# Changes to an antibody Fv facing a DUF2605 protein

Target, a DUF2605 domain-containing protein from Synechococcales: MNQEADALLESLLDSLLNDFNHWFKRGQELLKACPDSVMPRVEREAMGVRIDEGLKAIIATRALVNATPAAMAISMEAMTPWHQLVIEVWGLAARVSEANAKNSL

Starting antibody Fv, heavy and light variable domains: VH: QVQLVQSGAEVKKPGSSVKVSCKASGGNFRDYAIHWVRQAPGQGLEWMGIIYPLFGTTYYNQRFKGRVTITADESTSTAYMELSSLRSEDTAVYYCARSFLLGLKSTYLDVWGQGTLVTVSS VL: DIVMTQTPLSLSVTPGQPASISCRSSQSLVDSDDDDLLHWYLQKPGQSPQLLIYEVSNRFSGVPDRFSGSGSGTDFTLKISRVEAEDVGVYYCMQSYAYPLTFGQGTKLEIK

The predicted pose of the binder on its target:
């Protein structure tokens, strides 16, 4: 892989890790504000654990990238589970928003 | 330099399905998210859904009740939108549009296809 | 869903005069980085929409500096300092704060 492609991949990875971090943190806030009618406490706790593990994985990934040569590529497909979790956060946000609108009449 | 070119206009009967293609040229298809937006005659814009080809993941506007399916083929840099159980109110121009993958939290549609008219009539 | 409300829905302007379009969202569009996730598009007659302004005030590449955006939270404004004939079309605001992405109803700009 040439040096130009390696630099682009490194920039893409950093931006993606920042975006995953953003949505996982927003997921934490959504769970704190989520009424039982939208998601029962047991489900909220389970999703919270998955988000917390995702945040830890982001930290570990950054440490790995920082410790290795810039040419090392991390498989973007390995981030697919994280993206699935982001989609679940988007769905939760929509349900919480809808529940709040109904409460306001 | 980046372009999105869509398949041609279609005339469909109620109850059938339509599949519209969107071929990307220029840039790197793995860096894109492809959105689908429709516009009924004389009406505004309605977002239908998104695909991230890199992850193979999708998110759909719930308004369509599972009638929409968005797919992508990285080998041809082409995204597809299929709308099933067509009704007359589905008559619209269907656009594909891209955002960069880098915009997971700040998504804006910077390149649009030319649009595909789908007419649903008996 | 976040509802985007544009005013006016139709606007007729003498060439060379300013125009102003308002967009209001049903909830705040400010993200955790203090960015407002509100964007503006122009659809010229017979054409696809084109991006004008992203994240409230950033002009997209090639957009003339007579276009400017402002606002925060729930209230946003697109201004054209001197309307030209090529500016005719329908202007849409769009939010990307939450899915589904939603557009305003559109504001049709015409020349008197």
């Amino acid at each position: 892989m040439n040096q130009e492609a390696d630099a682009l991949l490194e920039s893409l990875l950093d931006s993606l890790l920042n975006d995953f971090n953003h949505w996982f943190k927003r997921g934490q806030e959504l769970l704190k504000a989520c009424p039982d009618s939208v998601m029962p406490r047991v489900e909220r706790e389970a999703m919270g654990v998955r988000i917390d593990e995702g945040l830890k994985a982001i930290i570990a990934t950054r440490a790995l990238v920082n410790a290795t040569p810039a040419a090392m590529a991390i498989s973007m497909e390995a981030m697919t589970p994280w993206h699935q979790l982001v989609i679940e956060v988007w769905g939760l946000a929509a349900r919480v928003s809808e529940a709040n609108a109904k409460n306001s009449l | 330099q980046v372009q999105l070119v869509q398949s041609g206009a279609e005339v469909k009967k109620p109850g059938s399905s339509v599949k519209v293609s969107c071929k990307a040229s220029g840039g790197n298809f793995r860096d894109y998210a492809i959105h689908w937006v429709r516009q009924a005659p004389g009406q505004g814009l309605e977002w239908m859904g998104i695909i991230y080809p890199l992850f193979g993941t999708t998110y759909y506007n719930q308004r369509f009740k599972g009638r929409v399916t968005i797919t992508a083929d990285e080998s041809t840099s082409t995204a597809y939108m299929e709308l099933s159980s067509l009704r007359s109110e589905d008559t619209a121009v269907y656009y594909c549009a891209r955002s960069f993958l880098l915009g997971l939290k700040s998504t804006y549609l910077d390149v649009w296809g030319q649009g595909t008219l789908v007419t649903v009539s008996s | 869903d976040i509802v985007m409300t544009q005013t006016p829905l139709s606007l007729s302007v003498t060439p060379g005069q300013p125009a102003s379009i308002s967009c209001r969202s049903s909830q705040s569009l400010v993200d955790s980085d203090d960015d407002d996730l509100l964007h503006w598009y122009l659809q010229k007659p017979g054409q696809s929409p084109q991006l004008l302004i992203y994240e409230v005030s950033n002009r997209f590449s090639g957009v003339p500096d007579r276009f400017s955006g402002s606002g925060s939270g729930t209230d946003f404004t697109l201004k054209i300092s001197r309307v030209e004939a090529e500016d005719v079309g329908v202007y849409y605001c769009m939010q990307s704060y939450a899915y589904p992405l939603t557009f305003g109803q559109g504001t049709k700009l015409e020349i008197k």

## The helical site

The site lay on target helices, spanning L12 to R26 and M76 to S97. It mixed hydrophobic residues, including L16, F20, M79 and W90, with polar ones such as S15, D19 and H83. In the starting design, heavy CDR-H3 met the first stretch and heavy CDR-H2 mainly the second, while the light chain reached target H22, R26, W90 and S97.

Antibody residues are marked heavy or light and numbered sequentially along each chain; unmarked residues belong to the target. All structures and effects on binding came from computation, and none was measured.

## Heavy CDR-H2 near target M76

Heavy F55W, in CDR-H2, was predicted to bind far better than the starting design and became the running best. The phenylalanine had rested against target F20, M79 and H83. Tryptophan kept these contacts, reached L16 and T80, and hydrogen-bonded to the M76 backbone. Its larger ring probably filled this mostly hydrophobic patch more fully, while supplying an NH donor that phenylalanine lacks.

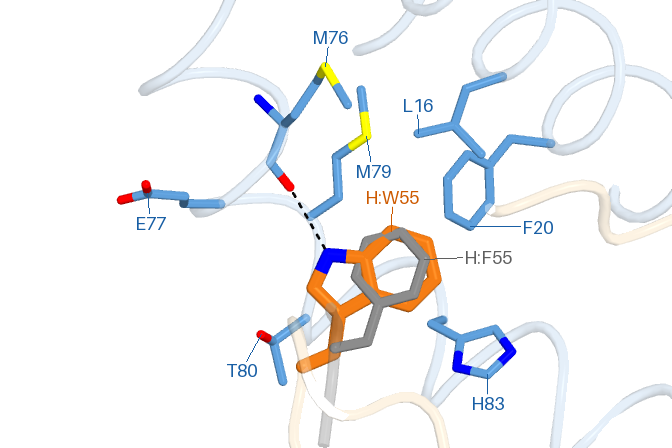
Heavy F55W, with the old side chain in gray, the new one in orange, and target L16, F20, M76, M79, T80 and H83 in blue. These views use one predicted model apiece and draw its polar contacts as dashes; only those that persist from model to model count as bonds in the text.

The adjacent change, heavy L54W, was predicted to be harmful and was dropped. Leucine had touched target M76 and E77, whereas tryptophan met only M76, although light Y99 gained contact with W23. A bulky, rigid ring may have fitted this surface less well.

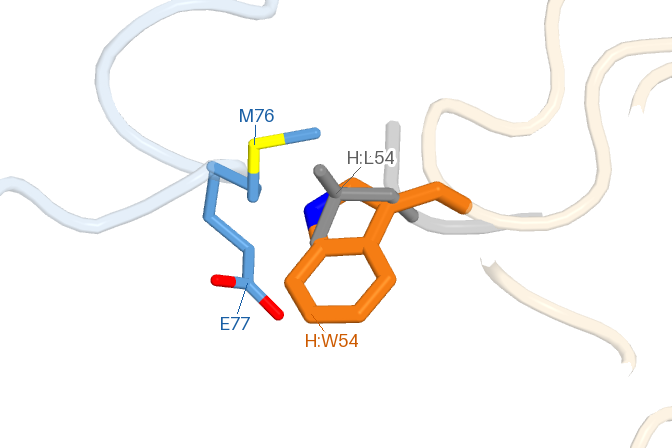
Heavy L54W beside target M76 and E77.

## Heavy CDR-H3 and the tyrosines facing target H83 and W90

With heavy L102S, in CDR-H3, the Fv was predicted to bind better, and the change was carried forward. Leucine's contact with target L16 gave way to a hydrogen bond from the serine's backbone to S15, and heavy L104 gained contact with W23. Since the bond used the main chain, the smaller residue may have helped by letting the loop settle against the helix.

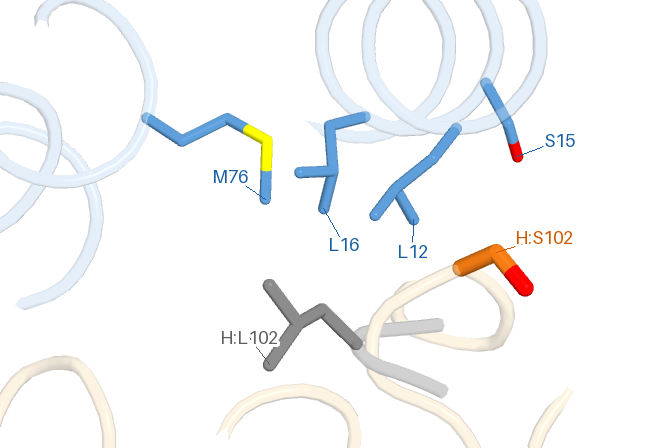
Heavy L102S with target L12, S15, L16 and M76.

Heavy Y52F/K105R, spanning CDR-H2 and CDR-H3, was predicted to be neutral and was not kept. Phenylalanine retained the tyrosine's contact with target H83 and added W90. Arginine lay against D19 and H22 as lysine had, but lost the backbone hydrogen bond to D19.

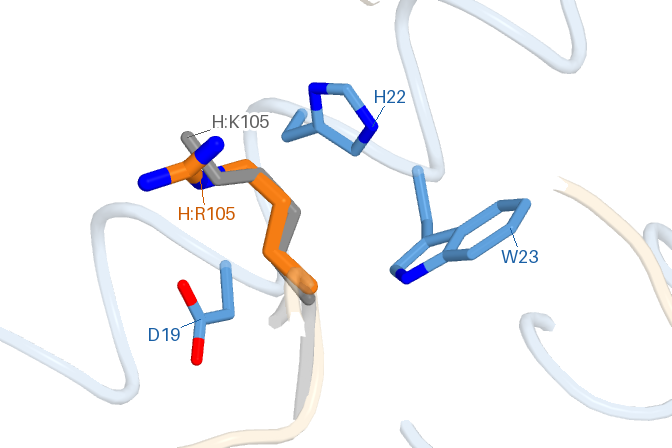
Heavy K105R, from the paired change, with target D19, H22 and W23.

Heavy K105R alone was predicted to bind about as well as the running best, which stayed in place. Contact with target D19 and H22 again survived without the backbone bond. Either long, positive side chain seemed to suit the acidic D19, and the matching outcomes suggested that heavy Y52 could spare its hydroxyl.

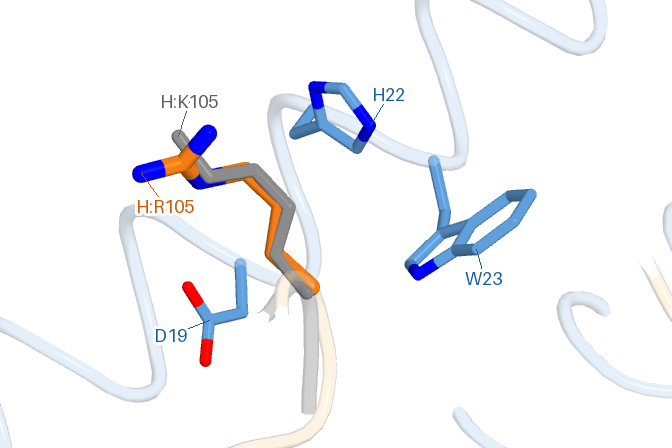
Heavy K105R beside target D19, H22 and W23.

The variant heavy Y52H/light Y99I was predicted to be strongly deleterious. Histidine only grazed target H83, on which tyrosine had rested. Isoleucine, in CDR-L3, still met W90, while heavy K105 lost its backbone bond to D19. Both replacements offered less ring surface for packing, but their effects could not be separated.

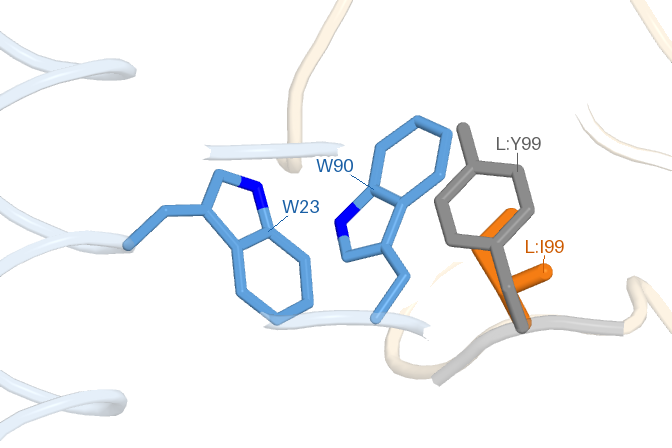
Light Y99I with target W23 and W90.

## The heavy loops around target L12, L16 and F20

Heavy W55F, a return to the starting residue, was predicted to bind far worse. Tryptophan had contacted target L16, F20, M79, T80 and H83 and bonded to the M76 backbone. The variant could not be placed reliably on the target, so which contacts survived was unknown.

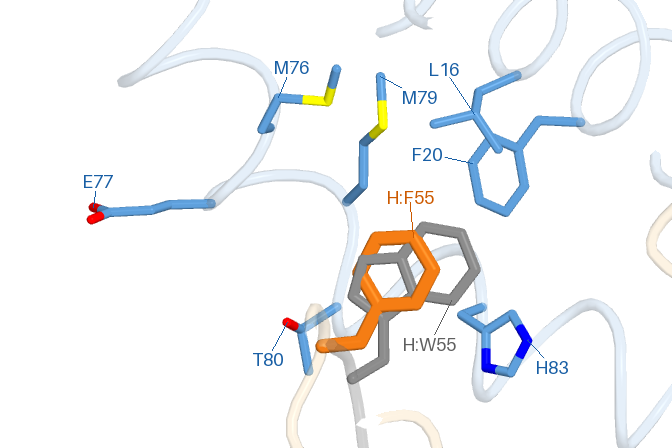
Heavy W55F among target L16, F20, M76, M79, T80 and H83.

Heavy W55F/L101E was predicted to be very harmful. Phenylalanine kept target L16, F20, M79 and H83 but lost T80 and the bond to M76. In CDR-H3, glutamate found no lasting partner where leucine had touched L16. Also lost were the heavy R30 salt bridge to E77, the heavy L54 contact with M76 and the heavy K105 backbone bond to D19. A charge beside hydrophobic L16 was plausibly unfavorable, but heavy W55F alone had already carried a large predicted cost.

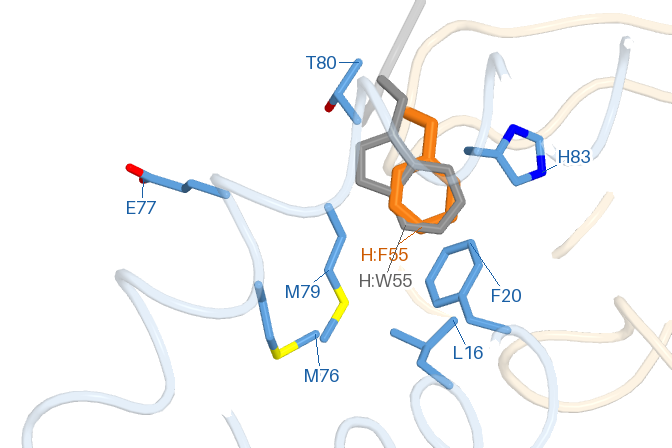
Heavy W55F, from the paired change, with target L16, F20, M76, M79, T80 and H83.

Heavy D31K/L104I, in CDR-H1 and CDR-H3, was predicted to be harmless but offered no gain and was set aside. Lysine, like aspartate, only brushed target L12. Isoleucine preserved the leucine's backbone hydrogen bonds to D19 and W23 and its packing with D19, F20 and H83, while giving up packing with W23 and W90.

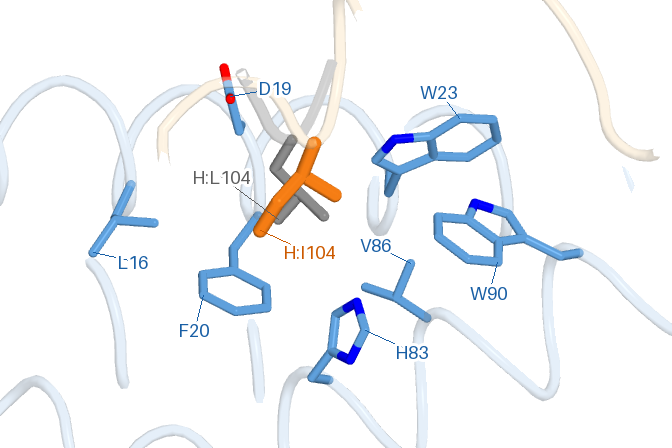
Heavy L104I with target D19, F20, W23, H83 and W90.

Heavy D31L/L104I was predicted to bind better, and both changes joined heavy F55W/L102S in the running best. Isoleucine behaved as before, while heavy L31 lightly touched target M76 as well as L12. This variant differed from the preceding one only at heavy position 31, so leucine was favored over lysine there. A nonpolar residue may have suited those hydrophobic neighbors, although such faint contacts explained little.

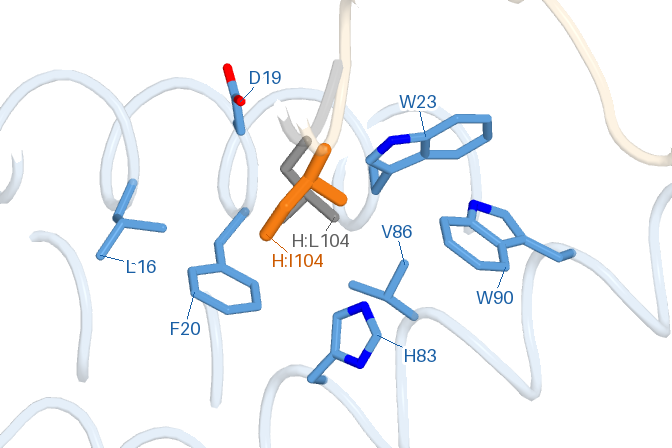
Heavy L104I amid target L16, D19, F20, W23, H83, V86 and W90.

## The surface around target H83 and its flanks

Heavy T57N, in CDR-H2, was predicted to bind far worse. Asparagine kept the threonine's hydrogen bond and packing with target H83 but exchanged Q84 for I87. Heavy Y52 gained W90, whereas heavy L54 lost M76 and heavy I104 lost H83. The longer amide may have shifted the surrounding loops, so that keeping the hydrogen bond was not enough.

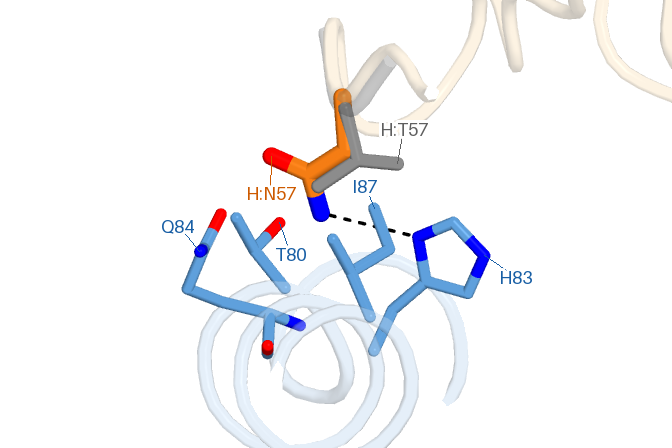
Heavy T57N with target T80, H83, Q84 and I87.

Together, heavy L31T/S102L were predicted to be deleterious. Threonine lost the faint contacts with target L12 and M76. The restored leucine lay against L12 and S15 without the serine's backbone bond to S15, and heavy I104 lost its backbone bond to D19, though heavy Y52 gained W90. This fitted a role for main-chain bonding along CDR-H3, without isolating either change.

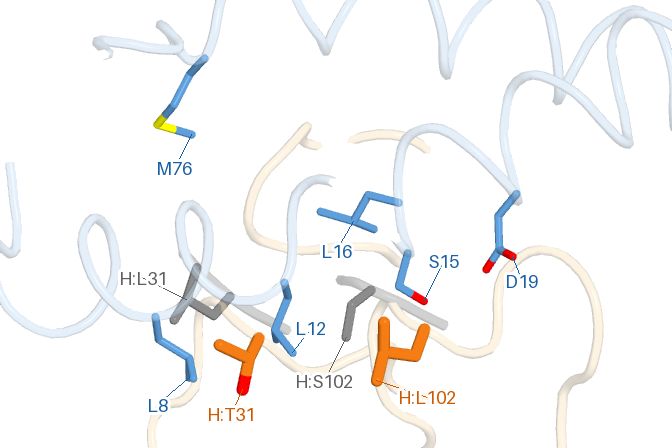
Heavy L31T/S102L with target L8, L12, S15, L16, D19 and M76.

Heavy Y52L/W55R was predicted to be severely harmful. The original rings had both leaned on target H83, with tryptophan also covering F20, M79 and T80 and bonding to the M76 backbone. No dependable arrangement of the new complex emerged. Removing the rings and bringing a charge to a largely nonpolar patch offered a likely explanation.

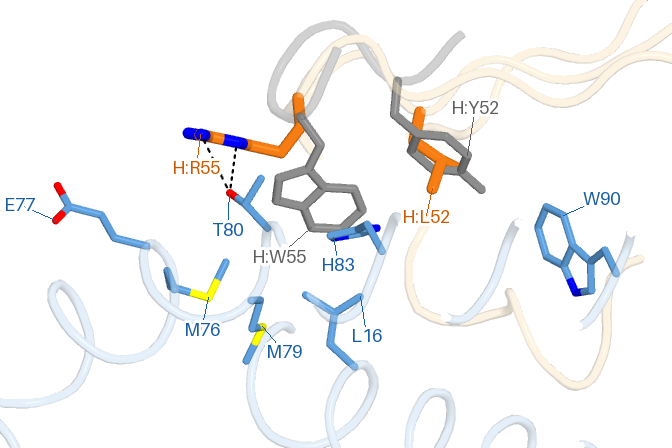
Heavy Y52L/W55R with target L16, M76, M79, T80, H83 and W90.

Heavy W55F, now made in the running best carrying heavy D31L/L104I, was predicted to bind worse. Phenylalanine held target M79, T80 and H83 but lost F20 and the bond to M76. Heavy K105 also lost its backbone bond to D19, while heavy Y52 gained W90. The penalty was smaller than before, but again pointed to the size and NH group of tryptophan.

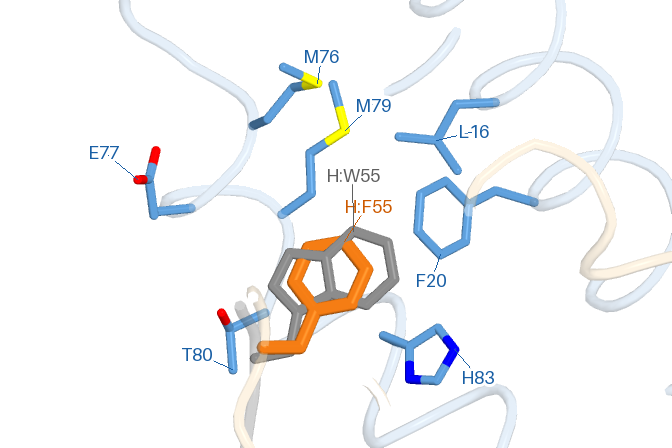
Heavy W55F beside target F20, M76, M79, T80 and H83.

The change heavy L54I was predicted to be neutral and was not adopted. Isoleucine kept target M76 and lost E77. Tryptophan had lost the same contact here, so its earlier penalty more likely reflected bulk or shape than the separation from E77.

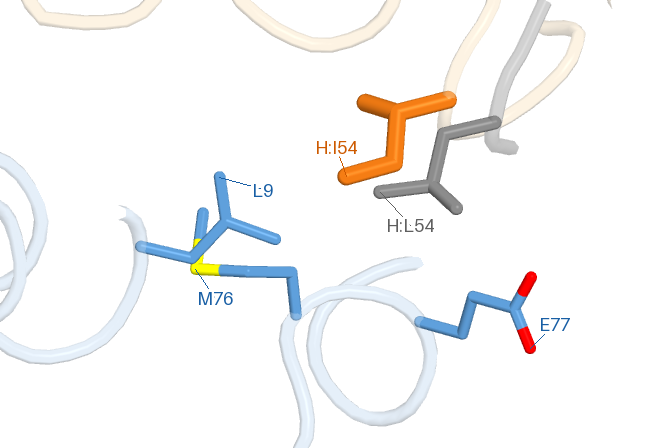
Heavy L54I with target L9, M76 and E77.

With light Y99R, the Fv was predicted to bind far worse. Tyrosine had lain against target W90, and the variant's placement was too uncertain to assign contacts. A flexible, charged side chain was presumably a poor substitute for that aromatic pairing.

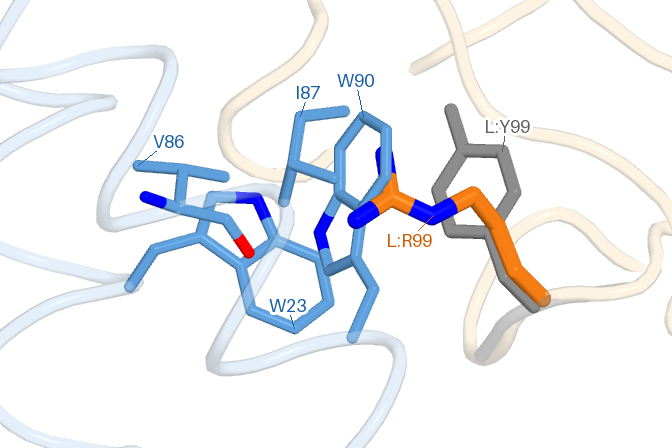
Light Y99R, overlaid on the earlier design's pose, with target W23, V86, I87 and W90.

Heavy Y52L alone was predicted to be harmful. Leucine still touched target H83, but heavy Y59 ceded its contact with I87 to heavy T57, and heavy K105 lost its backbone bond to D19. Given the apparent tolerance of phenylalanine, a flat six-membered ring here may have helped to position the neighboring residues.

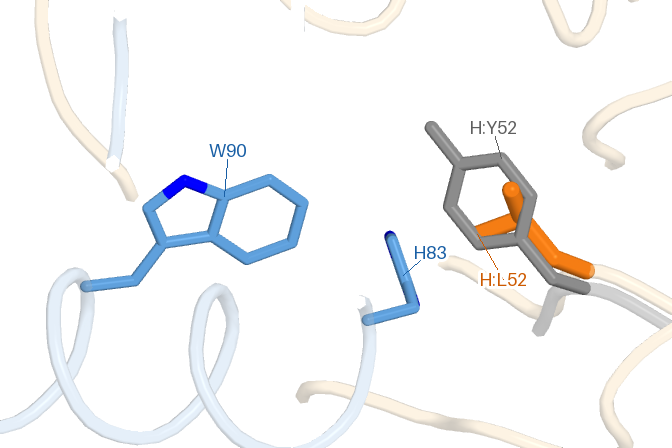
Heavy Y52L with target H83 and W90.

## The interface as a whole

The best design overall carried heavy D31L/F55W/L102S/L104I with an unchanged light chain. It was predicted to bind far better than the start, and its interface was modelled with confidence.

Final design: VH: QVQLVQSGAEVKKPGSSVKVSCKASGGNFRLYAIHWVRQAPGQGLEWMGIIYPLWGTTYYNQRFKGRVTITADESTSTAYMELSSLRSEDTAVYYCARSFLSGIKSTYLDVWGQGTLVTVSS VL: DIVMTQTPLSLSVTPGQPASISCRSSQSLVDSDDDDLLHWYLQKPGQSPQLLIYEVSNRFSGVPDRFSGSGSGTDFTLKISRVEAEDVGVYYCMQSYAYPLTFGQGTKLEIK

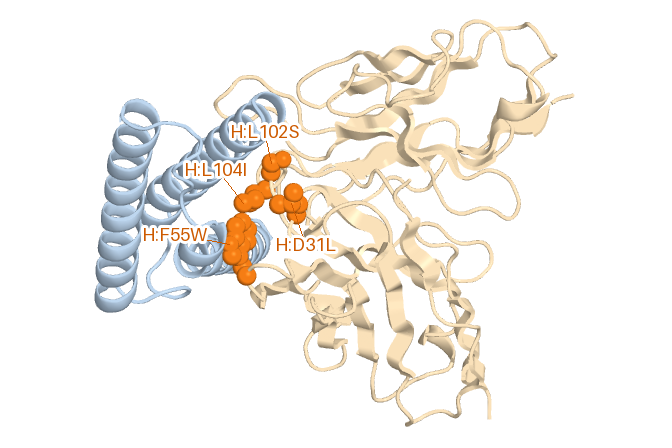
The final complex, with the target in pale blue, the Fv in pale orange and the side chains that differ from the start as orange spheres.

The predictions most clearly favored tryptophan at heavy 55, covering target F20, M79, T80 and H83 and bonding to the M76 backbone. Around it, they favored tyrosine or phenylalanine at heavy 52, leucine or isoleucine at heavy 54, threonine at heavy 57, and tyrosine at light 99 against W90. Heavy R30, heavy Y59, light D31 and light Y97 also made contacts but were never varied.

Along the other stretch, the predictions favored a CDR-H3 whose backbone bonded to target S15, D19 and W23. That loop had a small serine at heavy 102, aliphatic residues at heavy 101 and 104, and accepted lysine or arginine at heavy 105. Leucine was preferred at heavy 31, at least alongside heavy I104.

They disfavored shrinking heavy W55, placing tryptophan at heavy 54, lengthening heavy T57 to asparagine, and removing the ring at heavy 52 or light 99. Every variant that put a charge at heavy 55, heavy 101 or light 99 was also predicted to bind far worse, although only light Y99R tested such a change alone.